# A nanobody against ribosomal protein bS16

The binder covers a patch of β-strands and adjoining loops on small ribosomal subunit protein bS16 from candidate phyla bacteria. Exposed isoleucines, a phenylalanine and several charged side chains share this surface.

Target sequence: MVNIHLKRIGKSKSPNYRIVVADTRFPRDGRFVDAIGSYDPRGLNITIIDVAKYDAWVKKGARPTPRVANILNDYRNNKLTGRVVKKDETIA

Starting nanobody: QVQLVESGGGLVQPGGRLRLSCAASGFTLSGAIVQWYRQSPGTERELVAAILVSSGTSDYGDSVKGRFTISRDNAKTTVYLEMNSLKPEDTATYYCSADTGSGQYWGRGTQVTVSS

The predicted pose of the binder on its target:
Amino acid sequence: MVNIHLKRIGKSKSPNYRIVVADTRFPRDGRFVDAIGSYDPRGLNITIIDVAKYDAWVKKGARPTPRVANILNDYRNNKLTGRVVKKDETIA
Amino acid sequence: QVQLVESGGGLVQPGGRLRLSCAASGFTLSGAIVQWYRQSPGTERELVAAILVSSGTSDYGDSVKGRFTISRDNAKTTVYLEMNSLKPEDTATYYCSADTGSGQYWGRGTQVTVSS
């Protein structure tokens, strides 16, 4: 079974999170099956998320944490603060 | 040997351009998230650009948006940061990092100096 969760990266002054896919059977090994995105909870810096990859993993049975699920929902609806608030005109 | 190596830094006049490279040696960046950071003395490290190597999806910090472009090669072993319309405030050491399923890797940095 794999889950999708946030992994903290960097110093406490400038926190950055990875959204990662990991095997729940071996969390101690730090084994990550895939990386889906980067997330800034302050909304002051870059947030970039591979929504298609996330959806593919969920279809294969990966379980996102509630926080990751909320982040993905807000991201695809342009509701995250900061850099990720965009109109769909660039996607067309 | 597994490493990331930045190159392409240098001295350039305001309004100039540079192209930085972040080359993976001993591995590919396929499936990785690659990020460019910069840091000036006495400041916190600033994330300026990021790319999802698999799809090419990218984003930029407000201070560089419209001036910098992040991209990758077809073999997915090198990521580039093309910097246009450079300003003195872009002067910094630029670092790349790669987040992979097996770990996080950092380059040693390359210096960019924008000065008349």
């Amino acid at each position: 079974m794999v889950n999708i969760h946030l992994k903290r990266i960097g110093k406490s002054k400038s926190p950055n999170y990875r959204i990662v896919v990991a095997d729940t059977r071996f969390p101690r090994d730090g084994r990550f099956v895939d990386a889906i995105g980067s997330y800034d909870p302050r909304g002051l810096n870059i947030t970039i998320i591979d929504v298609a990859k996330y959806d593919a993993w969920v279809k294969k049975g990966a379980r996102p944490t509630p926080r990751v699920a909320n982040i993905l929902n807000d991201y695809r609806n342009n509701k995250l603060t900061g850099r990720v608030v965009k109109k769909d005109e660039t996607i067309a | 040997q597994v490493q990331l190596v930045e190159s392409g830094g240098g001295l350039v006049q305001p309004g100039g351009r540079l192209r930085l490279s972040c080359a993976a040696s001993g591995f590919t960046l396929s499936g990785a998230i690659v990020q460019w950071y910069r840091q000036s003395p006495g400041t916190e490290r600033e994330l300026v650009a990021a790319i999802l190597v698999s799809s090419g999806t990218s984003d930029y910090g407000d201070s560089v948006k419209g001036r910098f472009t992040i991209s990758r090669d077809n073999a997915k072993t090198t990521v580039y940061l093309e910097m246009n319309s450079l300003k003195p405030e872009d002067t910094a050491t630029y670092y790349c990092s790669a987040d992979t399923g097996s770990g996080q890797y950092w380059g040693r940095g390359t210096q960019v100096t924008v000065s008349s």

Structures and outcomes alike are computed rather than measured, so each verdict on binding is a prediction drawn from a modelled interface. Numbering is sequential along each chain and follows no antibody scheme. Every substitution is made in the binder, starting from the incumbent, the best design so far.

## The CDR loops across the strands

Trial 1 is p.Ile33Ala/p.Leu52Ala. Ile33 in CDR1 rests on target Ala35 and Gly37, while Leu52 in CDR2 covers target Ile48, Ile49 and Asp50. The predicted effect is negative. No reliable pose emerges, plausibly because two methyl groups cannot replace the lost hydrophobic surface.

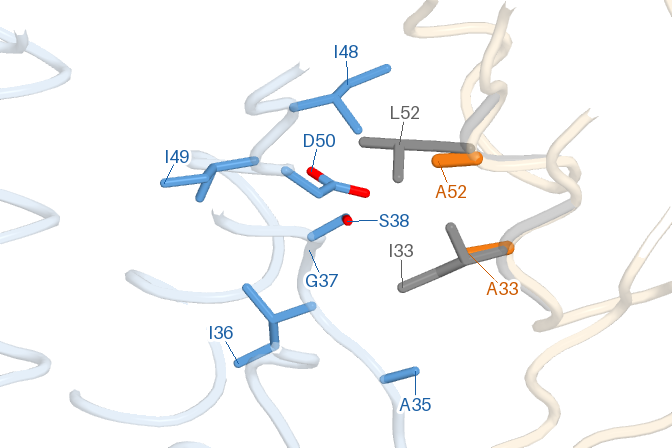
The p.Ile33Ala/p.Leu52Ala variant is laid onto the earlier pose near target Ala35, Gly37 and Ile48, with old side chains gray, new ones orange and target residues blue. Here and below, any dashes link polar atoms that lie close in one sampled model; the text counts only contacts that most of the models share.

Trial 2 makes p.Thr57Ile/p.Gly101Ser. Thr57 in CDR2 grazes target Ile48, and Gly101 in CDR3 shares a backbone hydrogen bond with target Phe32. The pair is predicted to be advantageous and is carried forward. Ile57 lies against target Asp50, Ser101 brushes target Arg31, Phe32 and Val33, and binder Ala50 now meets target Ile46. Fuller CDR2 packing may explain the gain, though neither substitution is isolated.

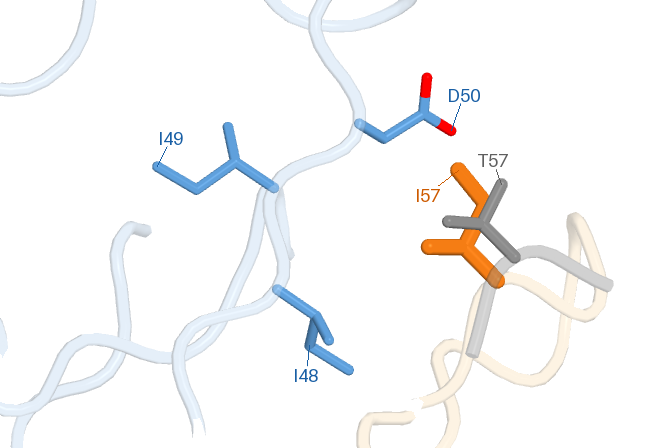
p.Thr57Ile appears beside target Ile48, Ile49 and Asp50.

In trial 3, p.Ile33Val/p.Gln104Glu replaces an isoleucine seated on target Arg18, Ala35 and Gly37, and a CDR3 glutamine that skims target Ile9. The predicted effect is positive, giving a new incumbent. Val33 keeps only the Arg18 contact, and Glu104 has no steady partner. The contacts do not explain the gain.

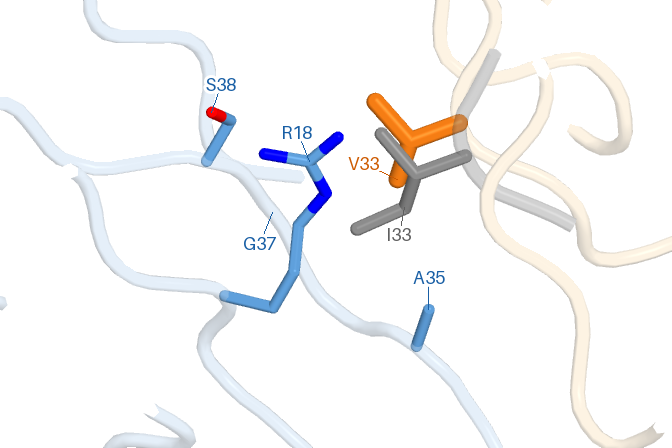
p.Ile33Val is shown with target Arg18, Ala35 and Gly37.

Trial 4, p.Ser58Asn/p.Thr100Ser, alters CDR2 and CDR3 residues that lightly touch target Ile48 and Phe32, respectively. It is predicted to be tolerated, with essentially no change, and the incumbent stays. Both light contacts persist. Binder Gln35 gains a hydrogen bond to target Ser38 and binder Asp59 a salt bridge to target Arg83, perhaps offset by binder Ser55 losing its hydrogen bond to target Asp50.

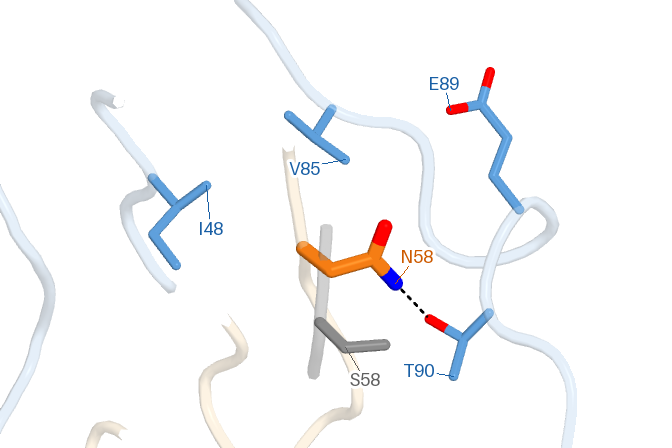
p.Ser58Asn is drawn near target Ile48 and Val85.

Trial 5 introduces p.Asp59Met/p.Asp99Phe. Asp59 in CDR2 leans on target Ile46, and Asp99 in CDR3 forms salt bridges with target Lys7 and Arg18. The pair is predicted to be severely damaging. The binder cannot be placed with confidence, and a likely contributor is the loss of the carboxylate that balances those two basic residues.

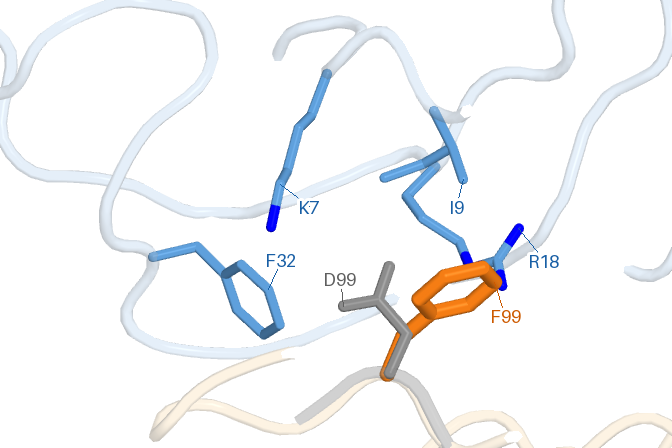
p.Asp99Phe is laid onto the earlier pose beside target Lys7, Arg18 and Phe32.

In trial 6, p.Ser58Thr/p.Ser101Ile changes one serine at the fringe of target Ile48 and another now resting on target Phe32. The predicted effect is strongly negative. No dependable pose results; possibly β-branched side chains fit poorly at one or both sites.

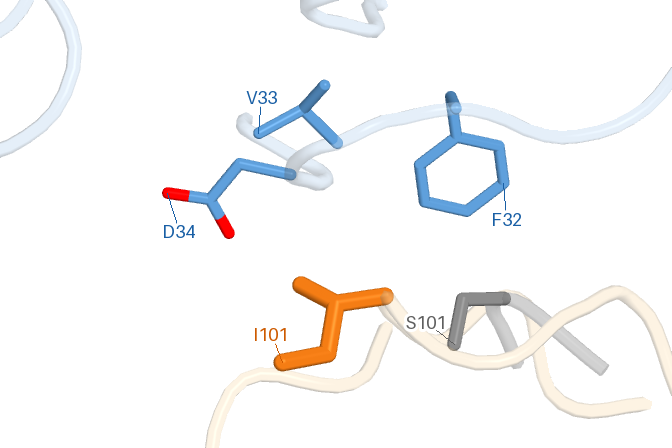
p.Ser101Ile appears with target Phe32, Val33 and Asp34.

## Around the target's exposed isoleucines

Trial 7 is p.Val33Tyr/p.Leu52Trp. Binder Val33 contacts target Arg18, and Leu52 nestles against target Gly37, Ile48, Ile49 and Asp50. The change is predicted to be highly damaging. The pose becomes uncertain, which suggests too little room for two large aromatic side chains.

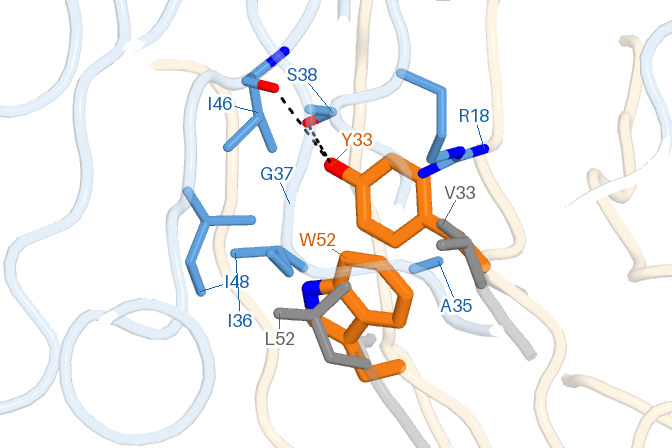
p.Val33Tyr/p.Leu52Trp is shown among target Arg18, Gly37 and Ile48.

Trial 8 makes p.Asp59Tyr/p.Ser101Val, where the old residues lie on target Ile46 and Phe32, respectively. The predicted effect is negative. Both contacts survive, with Tyr59 adding target Val85 and Val101 adding target Ala35. However, the pose shifts: binder Val33 trades target Arg18 for Ile48, and binder Leu52 leaves target Gly37 and Ile49. The new peripheral contacts seem to cost central packing.

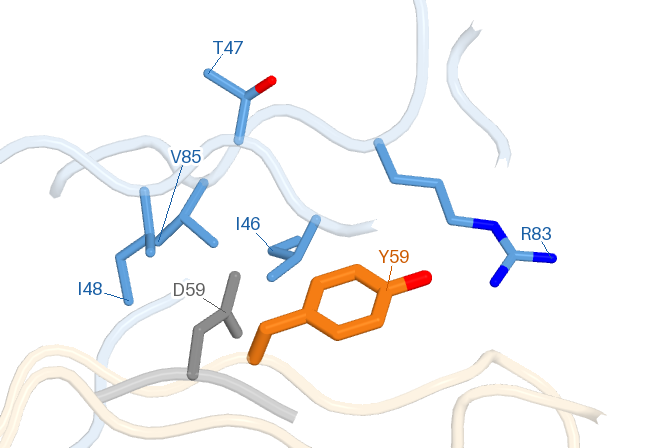
p.Asp59Tyr is drawn with target Ile46, Arg83 and Val85.

Trial 9, p.Ala50Gly, removes a CDR2 methyl group that sits against target Ile46. This alone is predicted to be severely damaging. No reliable pose remains, probably because glycine leaves a gap, loosens the backbone, or both.

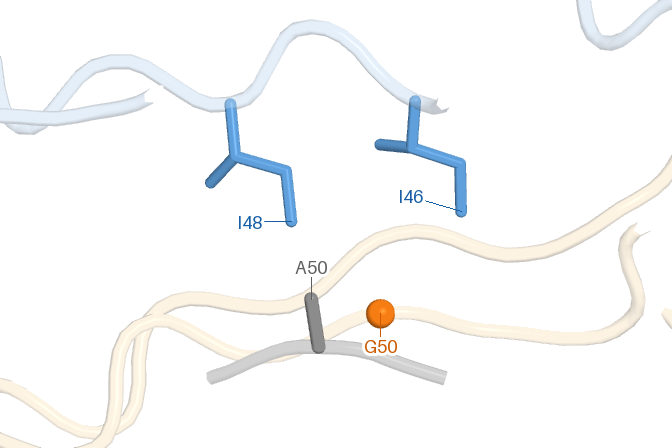
p.Ala50Gly appears beside target Ile46 and Ile48.

## The edge of the sheet and its neighbours

Trial 10 introduces p.Gly31Asn in CDR1, where the glycine just reaches target Ala35. The predicted effect is positive, and the substitution is kept. Asn31 brushes target Phe32 through Ala35, as well as Lys53. A polar side chain may complement this partly charged rim, although its contacts are all faint.

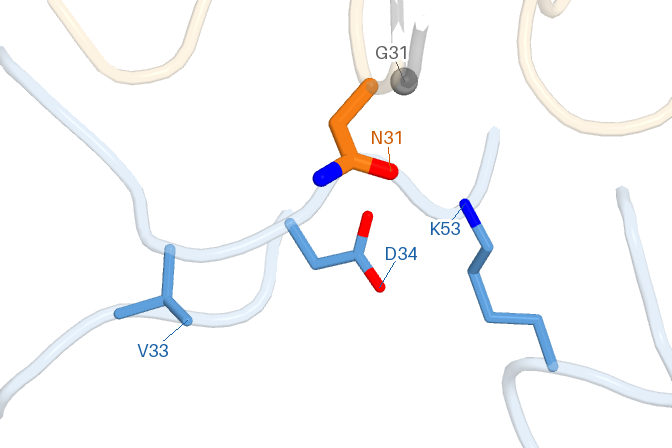
p.Gly31Asn is shown near target Val33, Asp34 and Lys53.

In trial 11, p.Ser55Tyr/p.Thr100Ile replaces a CDR2 serine grazing target Asp50 and a threonine grazing target Phe32. The pair is predicted to be very damaging. Without a trustworthy pose the cause is unclear, but larger, more hydrophobic residues may suit these rim positions poorly.

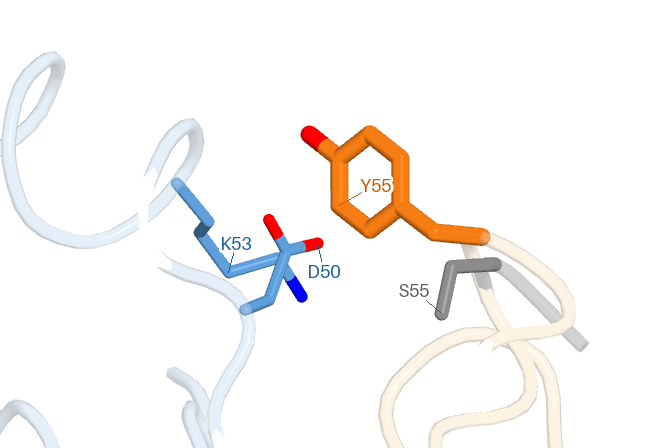
p.Ser55Tyr is drawn beside target Asp50 and Lys53.

Trial 12 is p.Leu52Arg/p.Thr100Ser. Leu52 covers target Gly37 and Ile48 through Asp50, while Thr100 skims target Phe32. The predicted effect is strongly negative, and no convincing pose emerges. Since Ser100 is tolerated in trial 4, arginine is the likelier cause: despite nearby target Asp50, it brings charge into a largely nonpolar site.

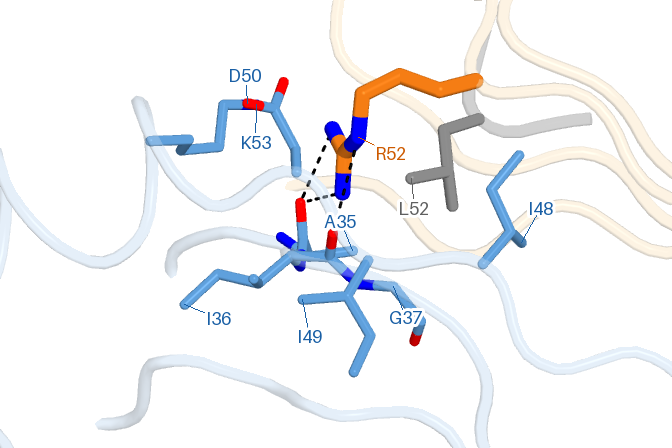
p.Leu52Arg appears among target Gly37, Ile48 and Asp50.

Trial 13, p.Ser30Lys/p.Ala32Gly, alters two CDR1 residues with no steady target contact. It is predicted to be advantageous and becomes the incumbent. Lys30 stays unengaged and Gly32 only grazes target Ala35. Between them, binder Asn31 now settles on target Asp34 and forms a backbone-to-backbone hydrogen bond with target Ala35, while binder Glu104 gains a salt bridge to target Lys7. The benefit looks indirect, perhaps from a loop better able to meet the strand.

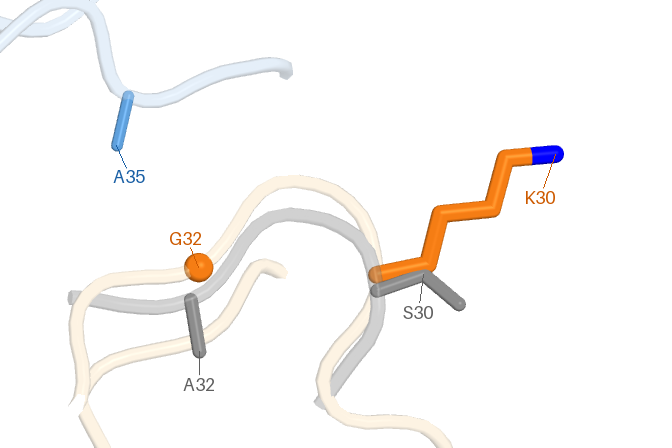
p.Ser30Lys/p.Ala32Gly is shown with target Ala35.

## The centre of the sheet and its flanking charges

Trial 14 makes p.Val33Thr, exchanging a methyl for a hydroxyl in a side chain that rests on target Arg18. The predicted effect is strongly negative. Thr33 keeps that contact, but binder Asn31 loses its hold on target Asp34 and Ala35, and binder Ser55 its hydrogen bond to target Asp50. Because the shape hardly changes, added polarity is the probable cause.

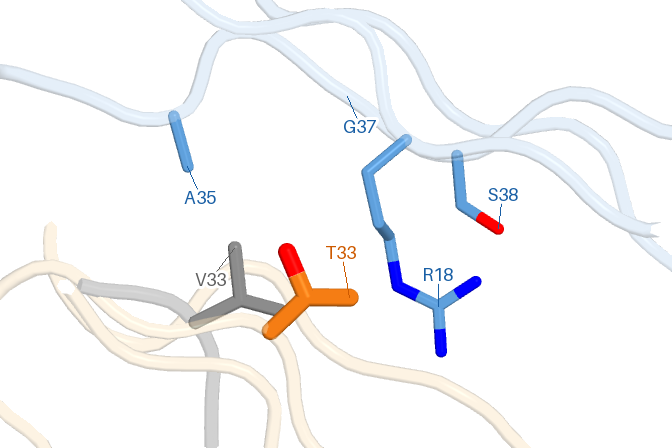
p.Val33Thr is drawn near target Arg18, Ala35 and Gly37.

In trial 15, p.Leu52Gln/p.Thr100Lys replaces the leucine spanning target Ile36, Gly37 and Ile48 through Asp50, and the threonine brushing target Phe32. The pair is predicted to be highly damaging. Gln52 hydrogen-bonds to the backbone of target Ala35, and Lys100 still only brushes Phe32. Binder Asn31, Ser55 and Asp99 lose their links to target Asp34, Asp50 and Lys7, respectively. A hydrogen bond seems a poor exchange for leucine's packing, though the lysine may also contribute.

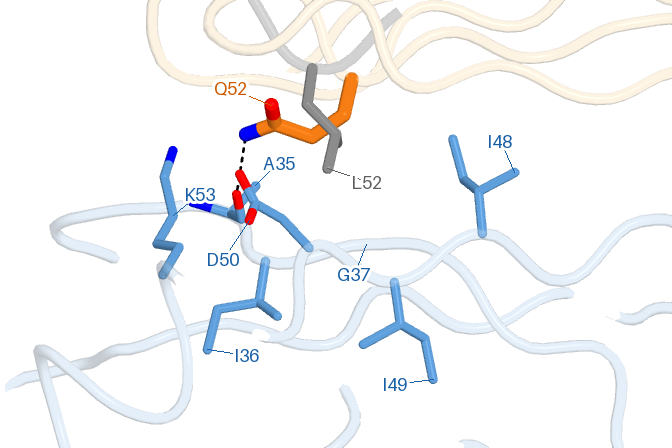
p.Leu52Gln appears with target Ala35, Gly37 and Ile48.

Trial 16 is p.Val33Leu/p.Thr100Ile, at a valine lying on target Arg18 and a threonine skimming target Phe32. Its predicted effect is strongly negative. Both contacts persist and Leu33 adds target Ser38, but binder Glu104 loses its salt bridge to target Lys7. Either substitution could disturb the fit, and Ile100 also features in the damaging trial 11.

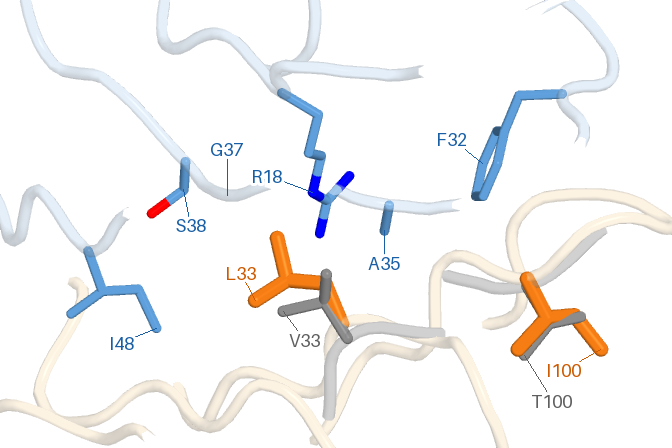
p.Val33Leu/p.Thr100Ile is shown beside target Arg18, Phe32 and Ser38.

Trial 17 introduces p.Ser55Glu/p.Asp99Asn. Ser55 hydrogen-bonds to target Asp50, while Asp99 pairs with target Lys7 and Arg18 and lies against Phe32. The change is predicted to be severely damaging. The binder adopts a different pose, with Glu55 reaching target Arg18 and Ala35, and Asn99 hydrogen-bonding to target Asn16 and Asn45. Removing an acid from the basic patch while adding one beside target Asp50 probably undoes the original charge match.

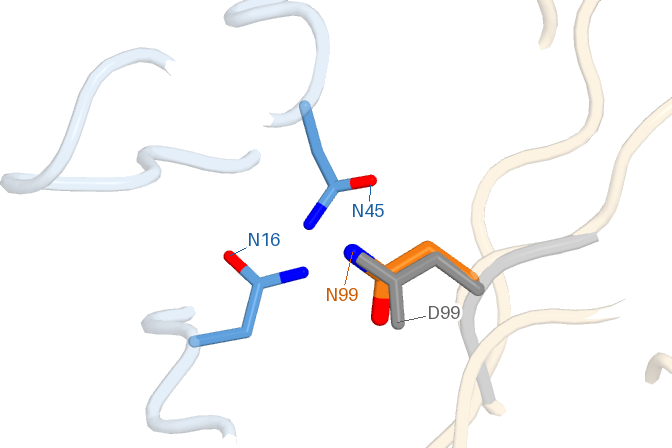
p.Asp99Asn is drawn with target Asn16 and Asn45, the old binder laid onto the new pose.

Trial 18, p.Val33Ile/p.Leu52Trp, changes the valine on target Arg18 and the leucine across target Ile36, Gly37 and Ile48 through Asp50. The predicted effect is strongly negative, with no reliable pose. The starting design accommodates Ile33, so tryptophan's bulk is the likelier problem.

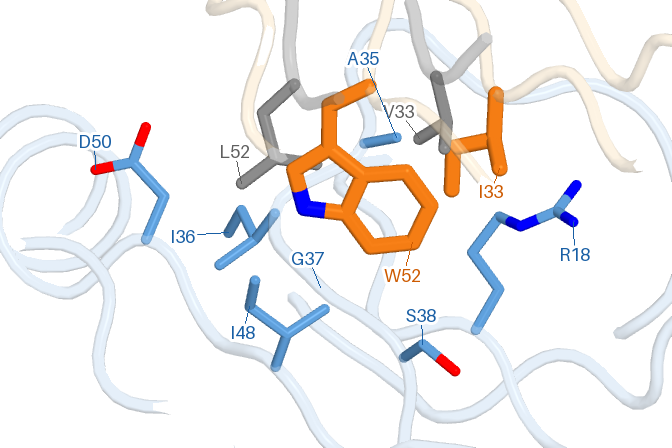
p.Val33Ile/p.Leu52Trp appears among target Arg18, Gly37 and Ile48.

## The whole interface

The best design is the incumbent from trial 13, carrying p.Ser30Lys/p.Gly31Asn/p.Ala32Gly/p.Ile33Val/p.Thr57Ile/p.Gly101Ser/p.Gln104Glu. Relative to the start, the predicted effect is strongly positive, although confidence in the modelled interface is moderate.

Final sequence: QVQLVESGGGLVQPGGRLRLSCAASGFTLKNGVVQWYRQSPGTERELVAAILVSSGISDYGDSVKGRFTISRDNAKTTVYLEMNSLKPEDTATYYCSADTSSGEYWGRGTQVTVSS

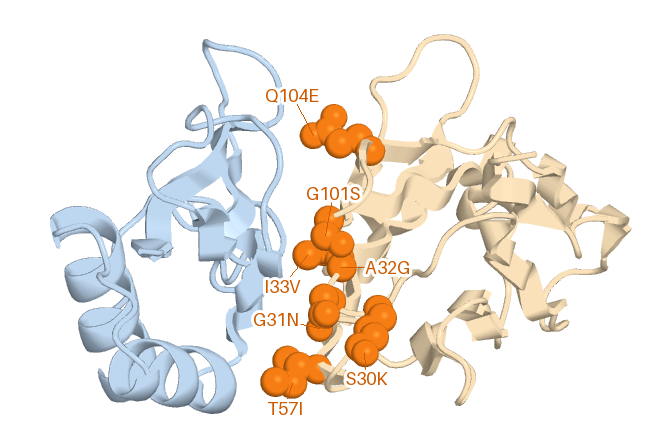
The final complex shows the target in pale blue and the binder in pale orange, with side chains that differ from the start as orange spheres.

The predictions favor a compact nonpolar centre on the binder: Leu52 across target Ile36, Gly37 and Ile48 through Asp50, Ile57 beside it, Ala50 and framework Leu47 on target Ile46, and Val33 against target Arg18. They favor acidic CDR3 residues opposite the basic patch, with Asp99 bridging target Lys7 and Arg18 and Glu104 also engaging Lys7. Small polar binder residues suit the rim, where Ser54 and Ser55 hydrogen-bond to target Lys53 and Asp50, and Asn31 and Ser101 make backbone hydrogen bonds with target Ala35 and Arg31.

The clearest things to avoid are glycine at binder position 50 and threonine at 33, each tested alone. Paired substitutions also argue, less directly, against shrinking, enlarging or polarizing Leu52, neutralizing Asp99, and placing bulky hydrophobic side chains at binder positions 55, 100 or 101.